# Editing a nanobody against a DUF2147 domain-containing protein

The target, a DUF2147 domain-containing protein from a Bacteroidales bacterium: MNRIYLIFLLLLPYFAYAQQNKADDIVGYYYNIDPFTGDASQIYIYKTNKNKYEGKVCWVDKEEKKKFLNLVFLKDLEFNNGKNEWQNGVVKYPGKNGTYAMTMKFESETRLKVRGYWGVALLGKTVYWHKEKEKRN

The starting nanobody: QVQLAESGGGLVQPGGSLRLSCSASGGTSDLKIMGWYRQAPGKQRELVASIALNKRGVTNYADSVKGRFTISRDNVEKRVYLEMNNLKPEDTAVYYCNAQTWDDDYWGQGTQVTVSS

This is the structural model for those sequences.
């Protein structure tokens, strides 16, 4: 077996997710385990009449978190076709007011990389949401 | 810096069982979530199961494996396990361990699971 043949074989398996998304691909239900709290939630992302996207909490795994149901915590998310990602999301938490930038990019059809900035914006935080077919009960 | 090592893959007949194991080493104190993904030839990598590393250990499972696969973990040793029962040919894939911190995620090298008569 030649070394050149092995090099080519190794390069072939590095095919990354290359599918170009459409703006409405982001619409749907996403299961999230919050890395900070370890709590689970489901987020519904939907299109607004301004051709932007919002996100709201549609399910939570803890009784005390049910007060956040239907909270629209993400607004103004918009698709950037050239970068194949959604950008400029504004996150608003209860008791905080700020222009946190939030970006989202699919790593596969069901794995959504969500990156936001809190406090020290240059250090950004990342979570991964799993796209689901249906709302949880 | 986190390194993940999978074991337990192999060839099994339909209806059989396998137990996958993943050990995390290196700077593991900031790990928050661990889990298993799989990739069959020509398909995208998909979630199989994940588990939070906090006291509650909240889990998630792909619909295709619910009731057949169970994820569990050992927080002291920073290991996760995937018990796979009632295996089907469509479960054939490379199974990858994944671990997540606040800033990064990490992947193992993968272990082949083949379900064939």
């Amino acid at each position: 077996m030649n070394r050149i043949y092995l090099i080519f074989l190794l390069l072939l398996p590095y095919f990354a997710y290359a599918q170009q998304n459409k703006a409405d691909d982001i619409v749907g239900y996403y299961y999230n385990i919050d890395p900070f709290t370890g709590d689970a939630s489901q987020i519904y992302i939907y299109k607004t009449n301004k051709n932007k996207y919002e996100g709201k909490v549609c399910w939570v795994d803890k009784e005390e978190k049910k007060k956040f149901l239907n909270l629209v915590f993400l607004k103004d998310l918009e698709f950037n076709n050239g970068k194949n990602e959604w950008q400029n999301g504004v996150v608003k938490y209860p008791g905080k007011n700020g222009t946190y930038a939030m970006t989202m990019k699919f790593e596969s059809e069901t794995r959504l990389k969500v990156r936001g900035y809190w406090g020290v914006a240059l250090l950004g935080k990342t979570v991964y949401w799993h796209k689901e077919k249906e709302k949880r009960n | 810096q986190v390194q993940l090592a999978e074991s337990g893959g192999g060839l099994v007949q339909p209806g059989g069982s396998l137990r996958l194991s993943c050990s995390a080493s290196g700077g593991t104190s900031d790990l928050k979530i661990m889990g298993w993904y799989r990739q069959a030839p020509g398909k995208q990598r998909e979630l199989v199961a994940s588990i939070a590393l906090n006291k509650r250990g909240v889990t998630n499972y792909a619909d295709s494996v619910k009731g057949r696969f169970t994820i569990s973990r050992d927080n002291v040793e920073k290991r996760v396990y995937l018990e796979m029962n009632n295996l089907k040919p469509e479960d054939t894939a490379v199974y990858y361990c994944n671990a997540q911190t606040w800033d990064d995620d990490y992947w193992g090298q993968g272990t082949q699971v083949t379900v064939s008569s």

The site spans target strands carrying Y31, I33, D39, R111 and Y128, and loops carrying P35, F36, D61 and K62. Numbering is sequential along each chain, with no antibody scheme. All structures and binding effects here are computed, not measured. Each step edits the parent sequence, the best design so far.

## CDR2, CDR3 and their neighbors

Step 1 makes R56M in CDR2, where the arginine forms salt bridges with target D39 and D61 and lies against K62. The modelled interaction gets much weaker. No reliable binding pose emerges, probably because methionine has no charge to offer the aspartates.

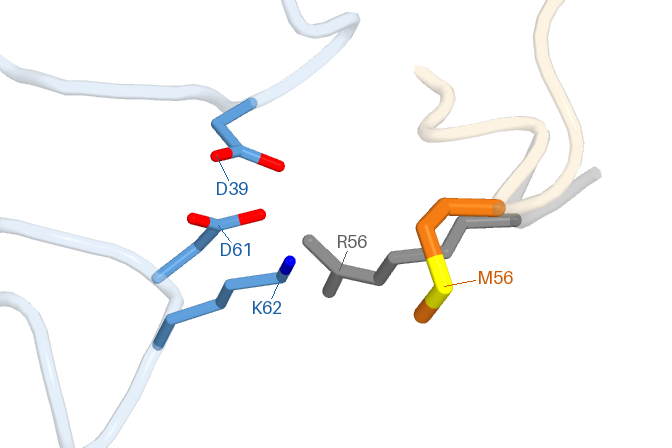
R56M overlaid on the parent's pose near target D39, D61 and K62, with the old side chain gray, the new one orange and target residues blue. These views use one predicted model apiece and draw its polar contacts as dashes; only those that persist from model to model count as bonds in the text.

Step 2, Q100M, replaces a CDR3 glutamine resting on target Y128. It ranks far lower, with no dependable pose. Methionine could also lie against a ring, so that contact does not explain the loss.

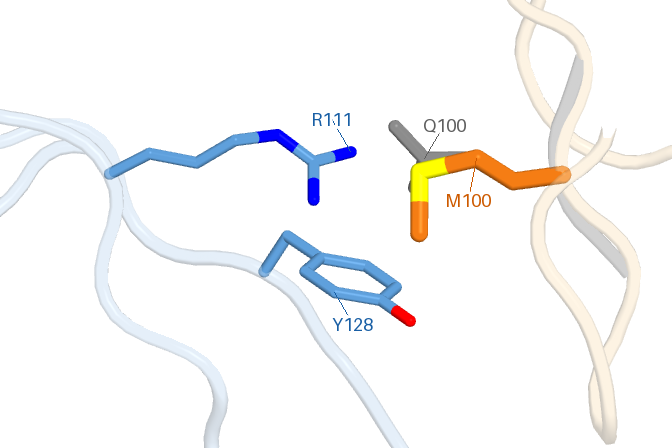
Q100M overlaid on the parent's pose near target R111 and Y128.

Step 3 combines I33V, A52I and D105N. Binder I33 contacts the target's I33 and P35, while A52 grazes target I33 and G38. D105 pairs with target R111 and rests on Y128, close to the like-charged E107. The calculation strongly disfavors the set and cannot place it confidently. Neutralizing D105 may contribute, but the edits cannot be separated.

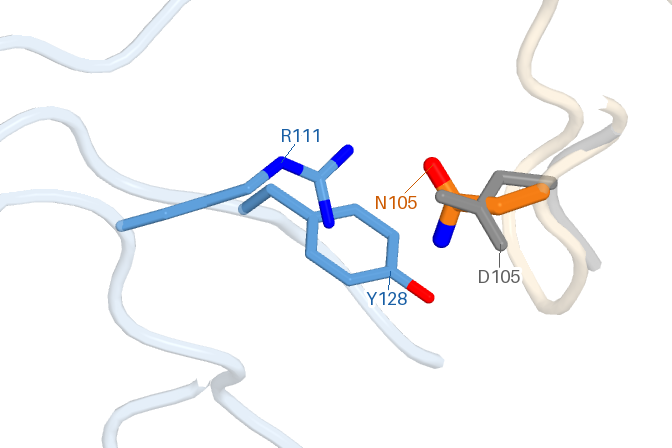
D105N overlaid on the parent's pose near target R111 and Y128.

Step 4 tries R56K at the arginine bridging target D39 and D61. Predicted affinity is lower. Lysine keeps D39 and hydrogen-bonds to the target's T37 backbone, but loses D61. Elsewhere, binder R45 and D105 gain hydrogen bonds to target S108 and Y128, respectively. Charge seems to preserve the pose, while arginine's broader head better spans the aspartates.

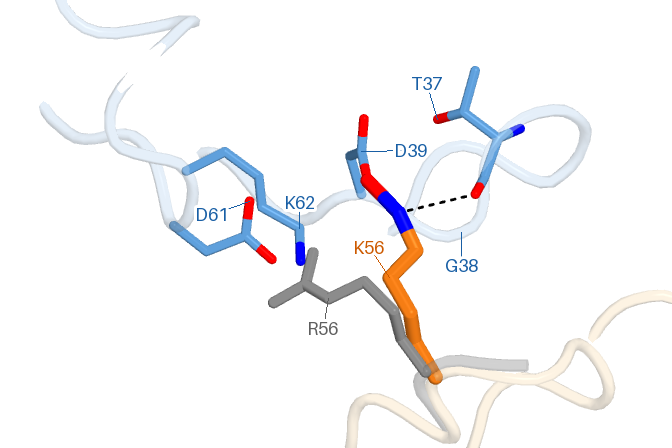
R56K near target T37, D39, D61 and K62.

## Around target P35, F36 and the CDR2 contacts

Step 5 brings N54K, W102M and D103V. Binder N54 hydrogen-bonds to the target's T37 backbone, and D103 forms a salt bridge with K125. W102 covers target P35, F36, K125 and V127, and bonds backbone to backbone with T126. The modelled interaction gets stronger, making this the parent sequence.

M102 keeps the tryptophan's contacts, suggesting that a large ring is unnecessary. K54 and V103 only brush the target, and binder Q44 stops packing against target E109. These contacts do not explain the gain, and no single edit can take credit.

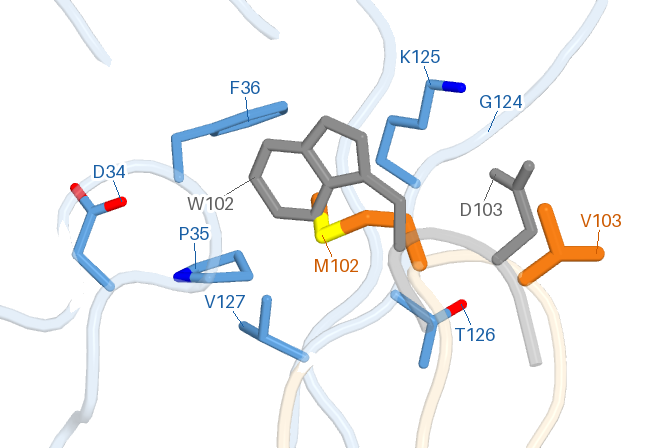
W102M and D103V near target P35, F36, K125, T126 and V127.

In step 6, S50P replaces a CDR2 serine that scarcely reaches target I33. The edit is predicted to be very damaging, leaving no credible pose. Proline lacks a backbone NH and may distort the strand supporting CDR2.

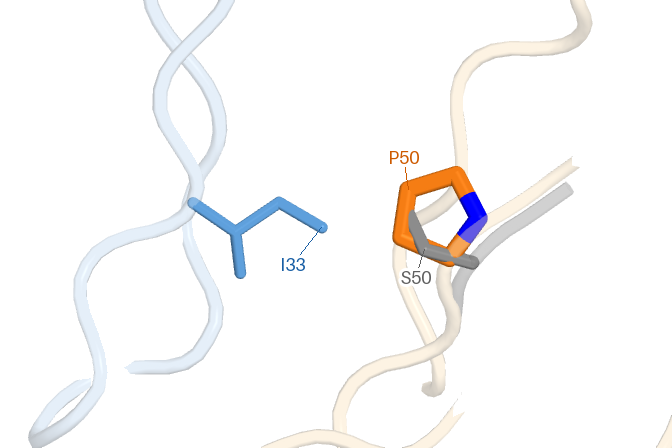
S50P overlaid on the parent's pose near target I33.

Step 7 is R56F, at the partner of target D39 and D61. Predicted affinity is far lower, and the pose is uncertain. Like methionine, phenylalanine is uncharged, which likely leaves the aspartates unsatisfied.

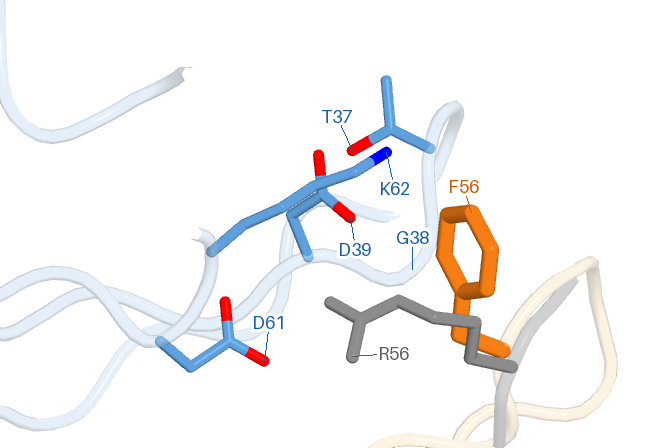
R56F overlaid on the parent's pose near target D39, D61 and K62.

Step 8 joins K32D, T59Y and V103N. Binder K32 leans on target P35, T59 makes a backbone hydrogen bond to Y31, and V103 skims R115 and T126. The variant ranks far lower and has no settled pose. The charge reversal or the bulky tyrosine could be responsible, though neither is tested alone.

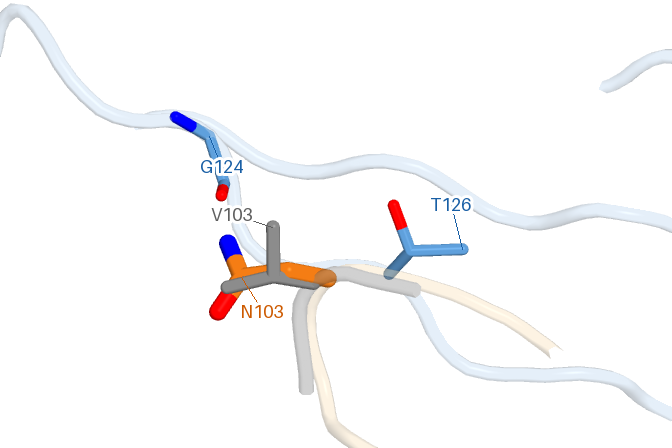
V103N overlaid on the parent's pose near target G124 and T126.

Step 9 introduces R56P, M102L and D105F. Binder R56 pairs with target D39 and D61, M102 sits against P35, F36 and the K125 strand, and D105 pairs with R111. The modelled interaction gets much weaker, without a trustworthy pose. Removing the charged anchors is a plausible cause, so little can be concluded about leucine at 102.

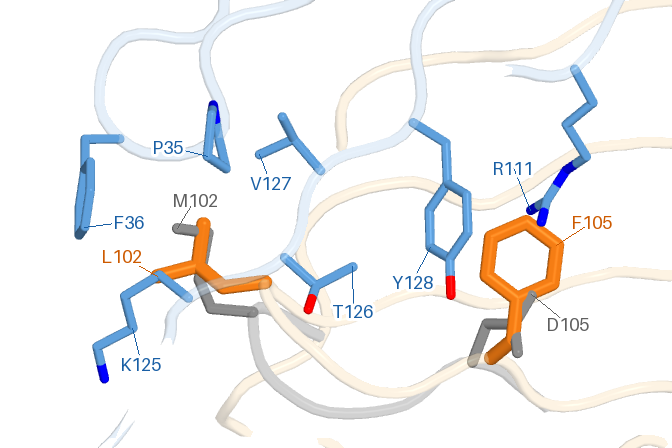
M102L and D105F overlaid on the parent's pose near target P35, F36, R111, K125 and Y128.

Step 10 makes M102T alone, where methionine contacts target P35, F36, K125 and V127 and bonds to the T126 backbone. The calculation favors it, and it becomes the parent sequence.

Threonine gives up V127 but keeps the rest, while binder Q44 regains its packing on target E109. Branched at its beta carbon, threonine suits extended backbones and may steady the pairing with target T126.

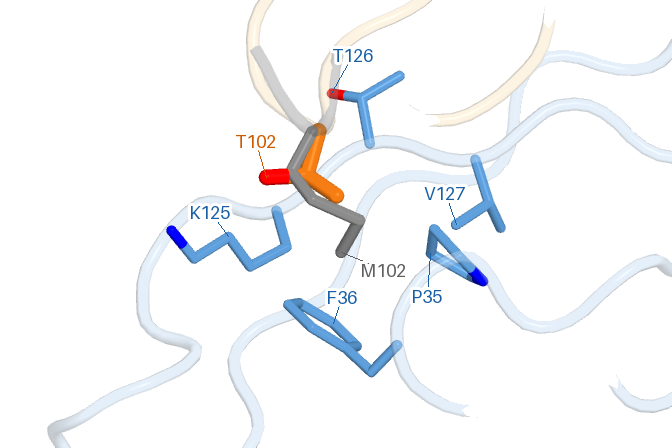
M102T near target P35, F36, K125, T126 and V127.

## Around target I33, F36 and R111

Step 11 combines A52W, V58F and N98E. Binder A52 lightly touches target I33 and G38, V58 rests on that same isoleucine, and N98 hydrogen-bonds to R111. The combination is predicted to be severely damaging, and no reliable pose is found. Glutamate could in principle pair with R111, but the added rings may crowd the surface around target I33.

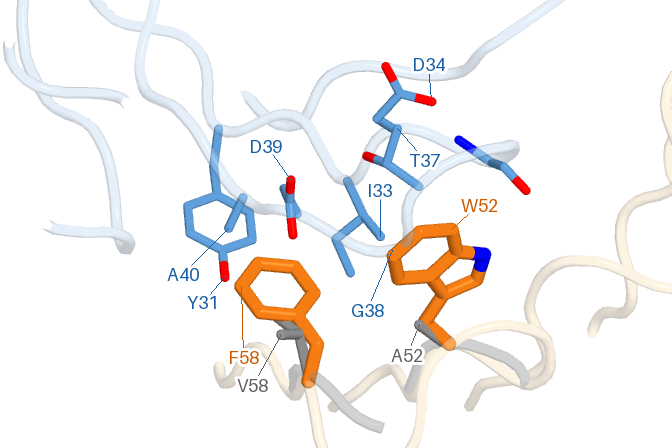
V58F and A52W overlaid on the parent's pose near target Y31, I33, G38 and D39.

Step 12 tries I33V, V58Y and N98L. Binder I33 and V58 both contact target I33, and N98 bonds to R111. Predicted affinity falls a long way, with the pose unresolved. Altered packing and the loss of N98's polar group are both possible causes.

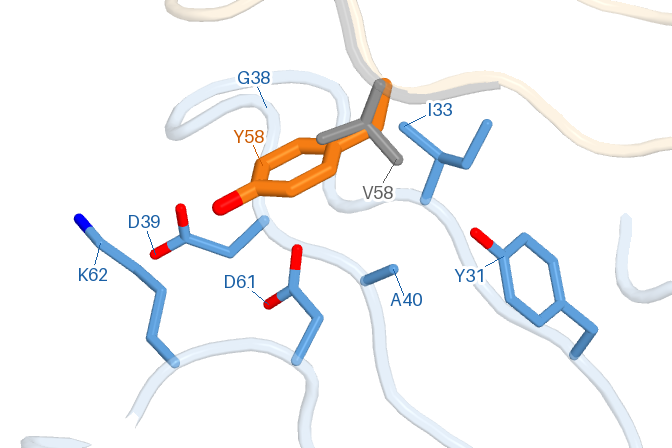
V58Y overlaid on the parent's pose near target Y31, I33 and D39.

Step 13 applies K54R, T59G and V103P. Binder K54 brushes target P35 and F36, T59 bonds through its backbone to Y31, and V103 grazes T126. This design ranks far lower.

R54 lies against target F36 and hydrogen-bonds to its backbone, and binder K32 and I33 gain contacts with F36 and P35, respectively. P103 stays peripheral. However, G59 has no lasting contact, and the unedited R56 loses target D39, D61 and K62. CDR2 may have shifted, trading its charged anchor for less useful contacts.

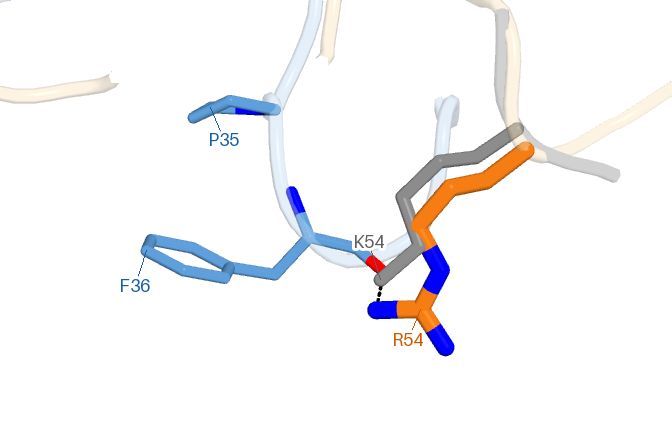
K54R near target P35 and F36.

Step 14, D105R, reverses the charge of the aspartate that pairs with target R111 and sits by Y128 and E107. It is heavily disfavored by the calculation, which finds no convincing pose. Repulsion from R111 probably outweighs any attraction to E107.

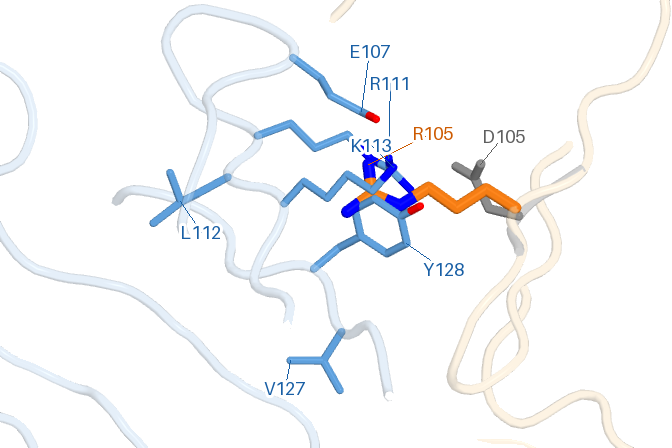
D105R overlaid on the parent's pose near target E107, R111 and Y128.

Step 15 makes I33Y in CDR1, where the isoleucine meets the target's own I33. The modelled interaction gets far weaker, and the binder cannot be placed with confidence. Tyrosine may be too large for this aliphatic contact.

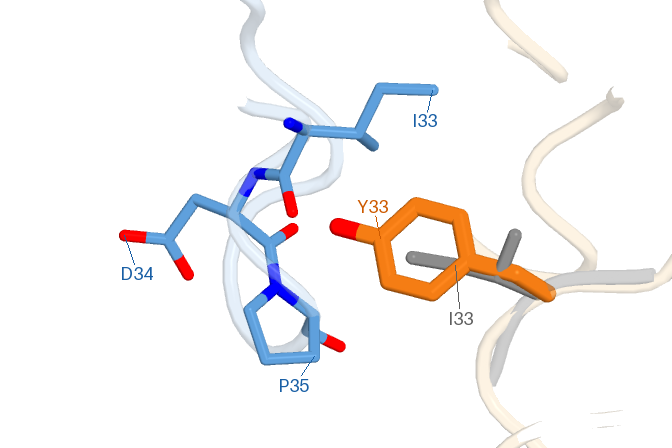
Binder I33Y overlaid on the parent's pose near target I33, D34 and P35.

## The resulting interface

The best design comes from step 10 and carries N54K, W102T and D103V relative to the start. It ranks far higher than the starting nanobody, and its predicted interface is confident.

Its sequence: QVQLAESGGGLVQPGGSLRLSCSASGGTSDLKIMGWYRQAPGKQRELVASIALKKRGVTNYADSVKGRFTISRDNVEKRVYLEMNNLKPEDTAVYYCNAQTTVDDYWGQGTQVTVSS

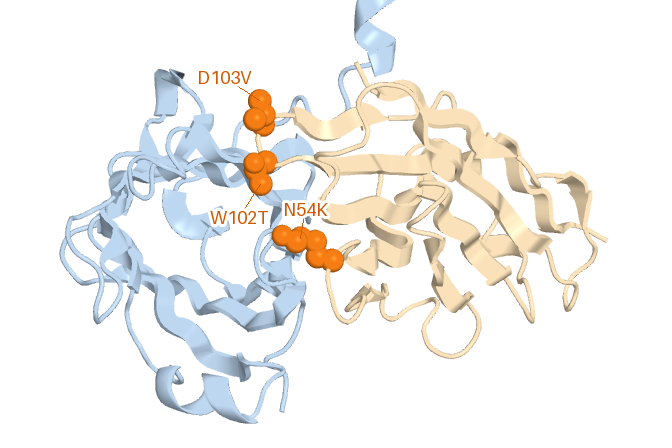
The final complex, with the target pale blue, the binder pale orange and side chains that differ from the start as orange spheres.

## What this target wants from a binder

The predictions favor charged anchors: arginine at binder 56 for target D39 and D61, and aspartate at 105 for target R111, which binder Y37 and N98 also hydrogen-bond. At 100, facing target Y128, they prefer glutamine to methionine. At 102 they favor compact threonine, with its backbone paired to target T126. K54 and V103 accompany a gain, but their separate worth is unknown.

Around target I33, the favored design keeps the modest aliphatic side chains of binder I33, A52 and V58. It also retains the bond from binder T59 to target Y31, and framework contacts through Q44, L47 and N60.

The calculations argue against replacing R56, even with lysine, and against a positive charge at 105, proline at 50 or tyrosine at 33. Rings at 52 and 58 also look risky, although they are tried only alongside other edits.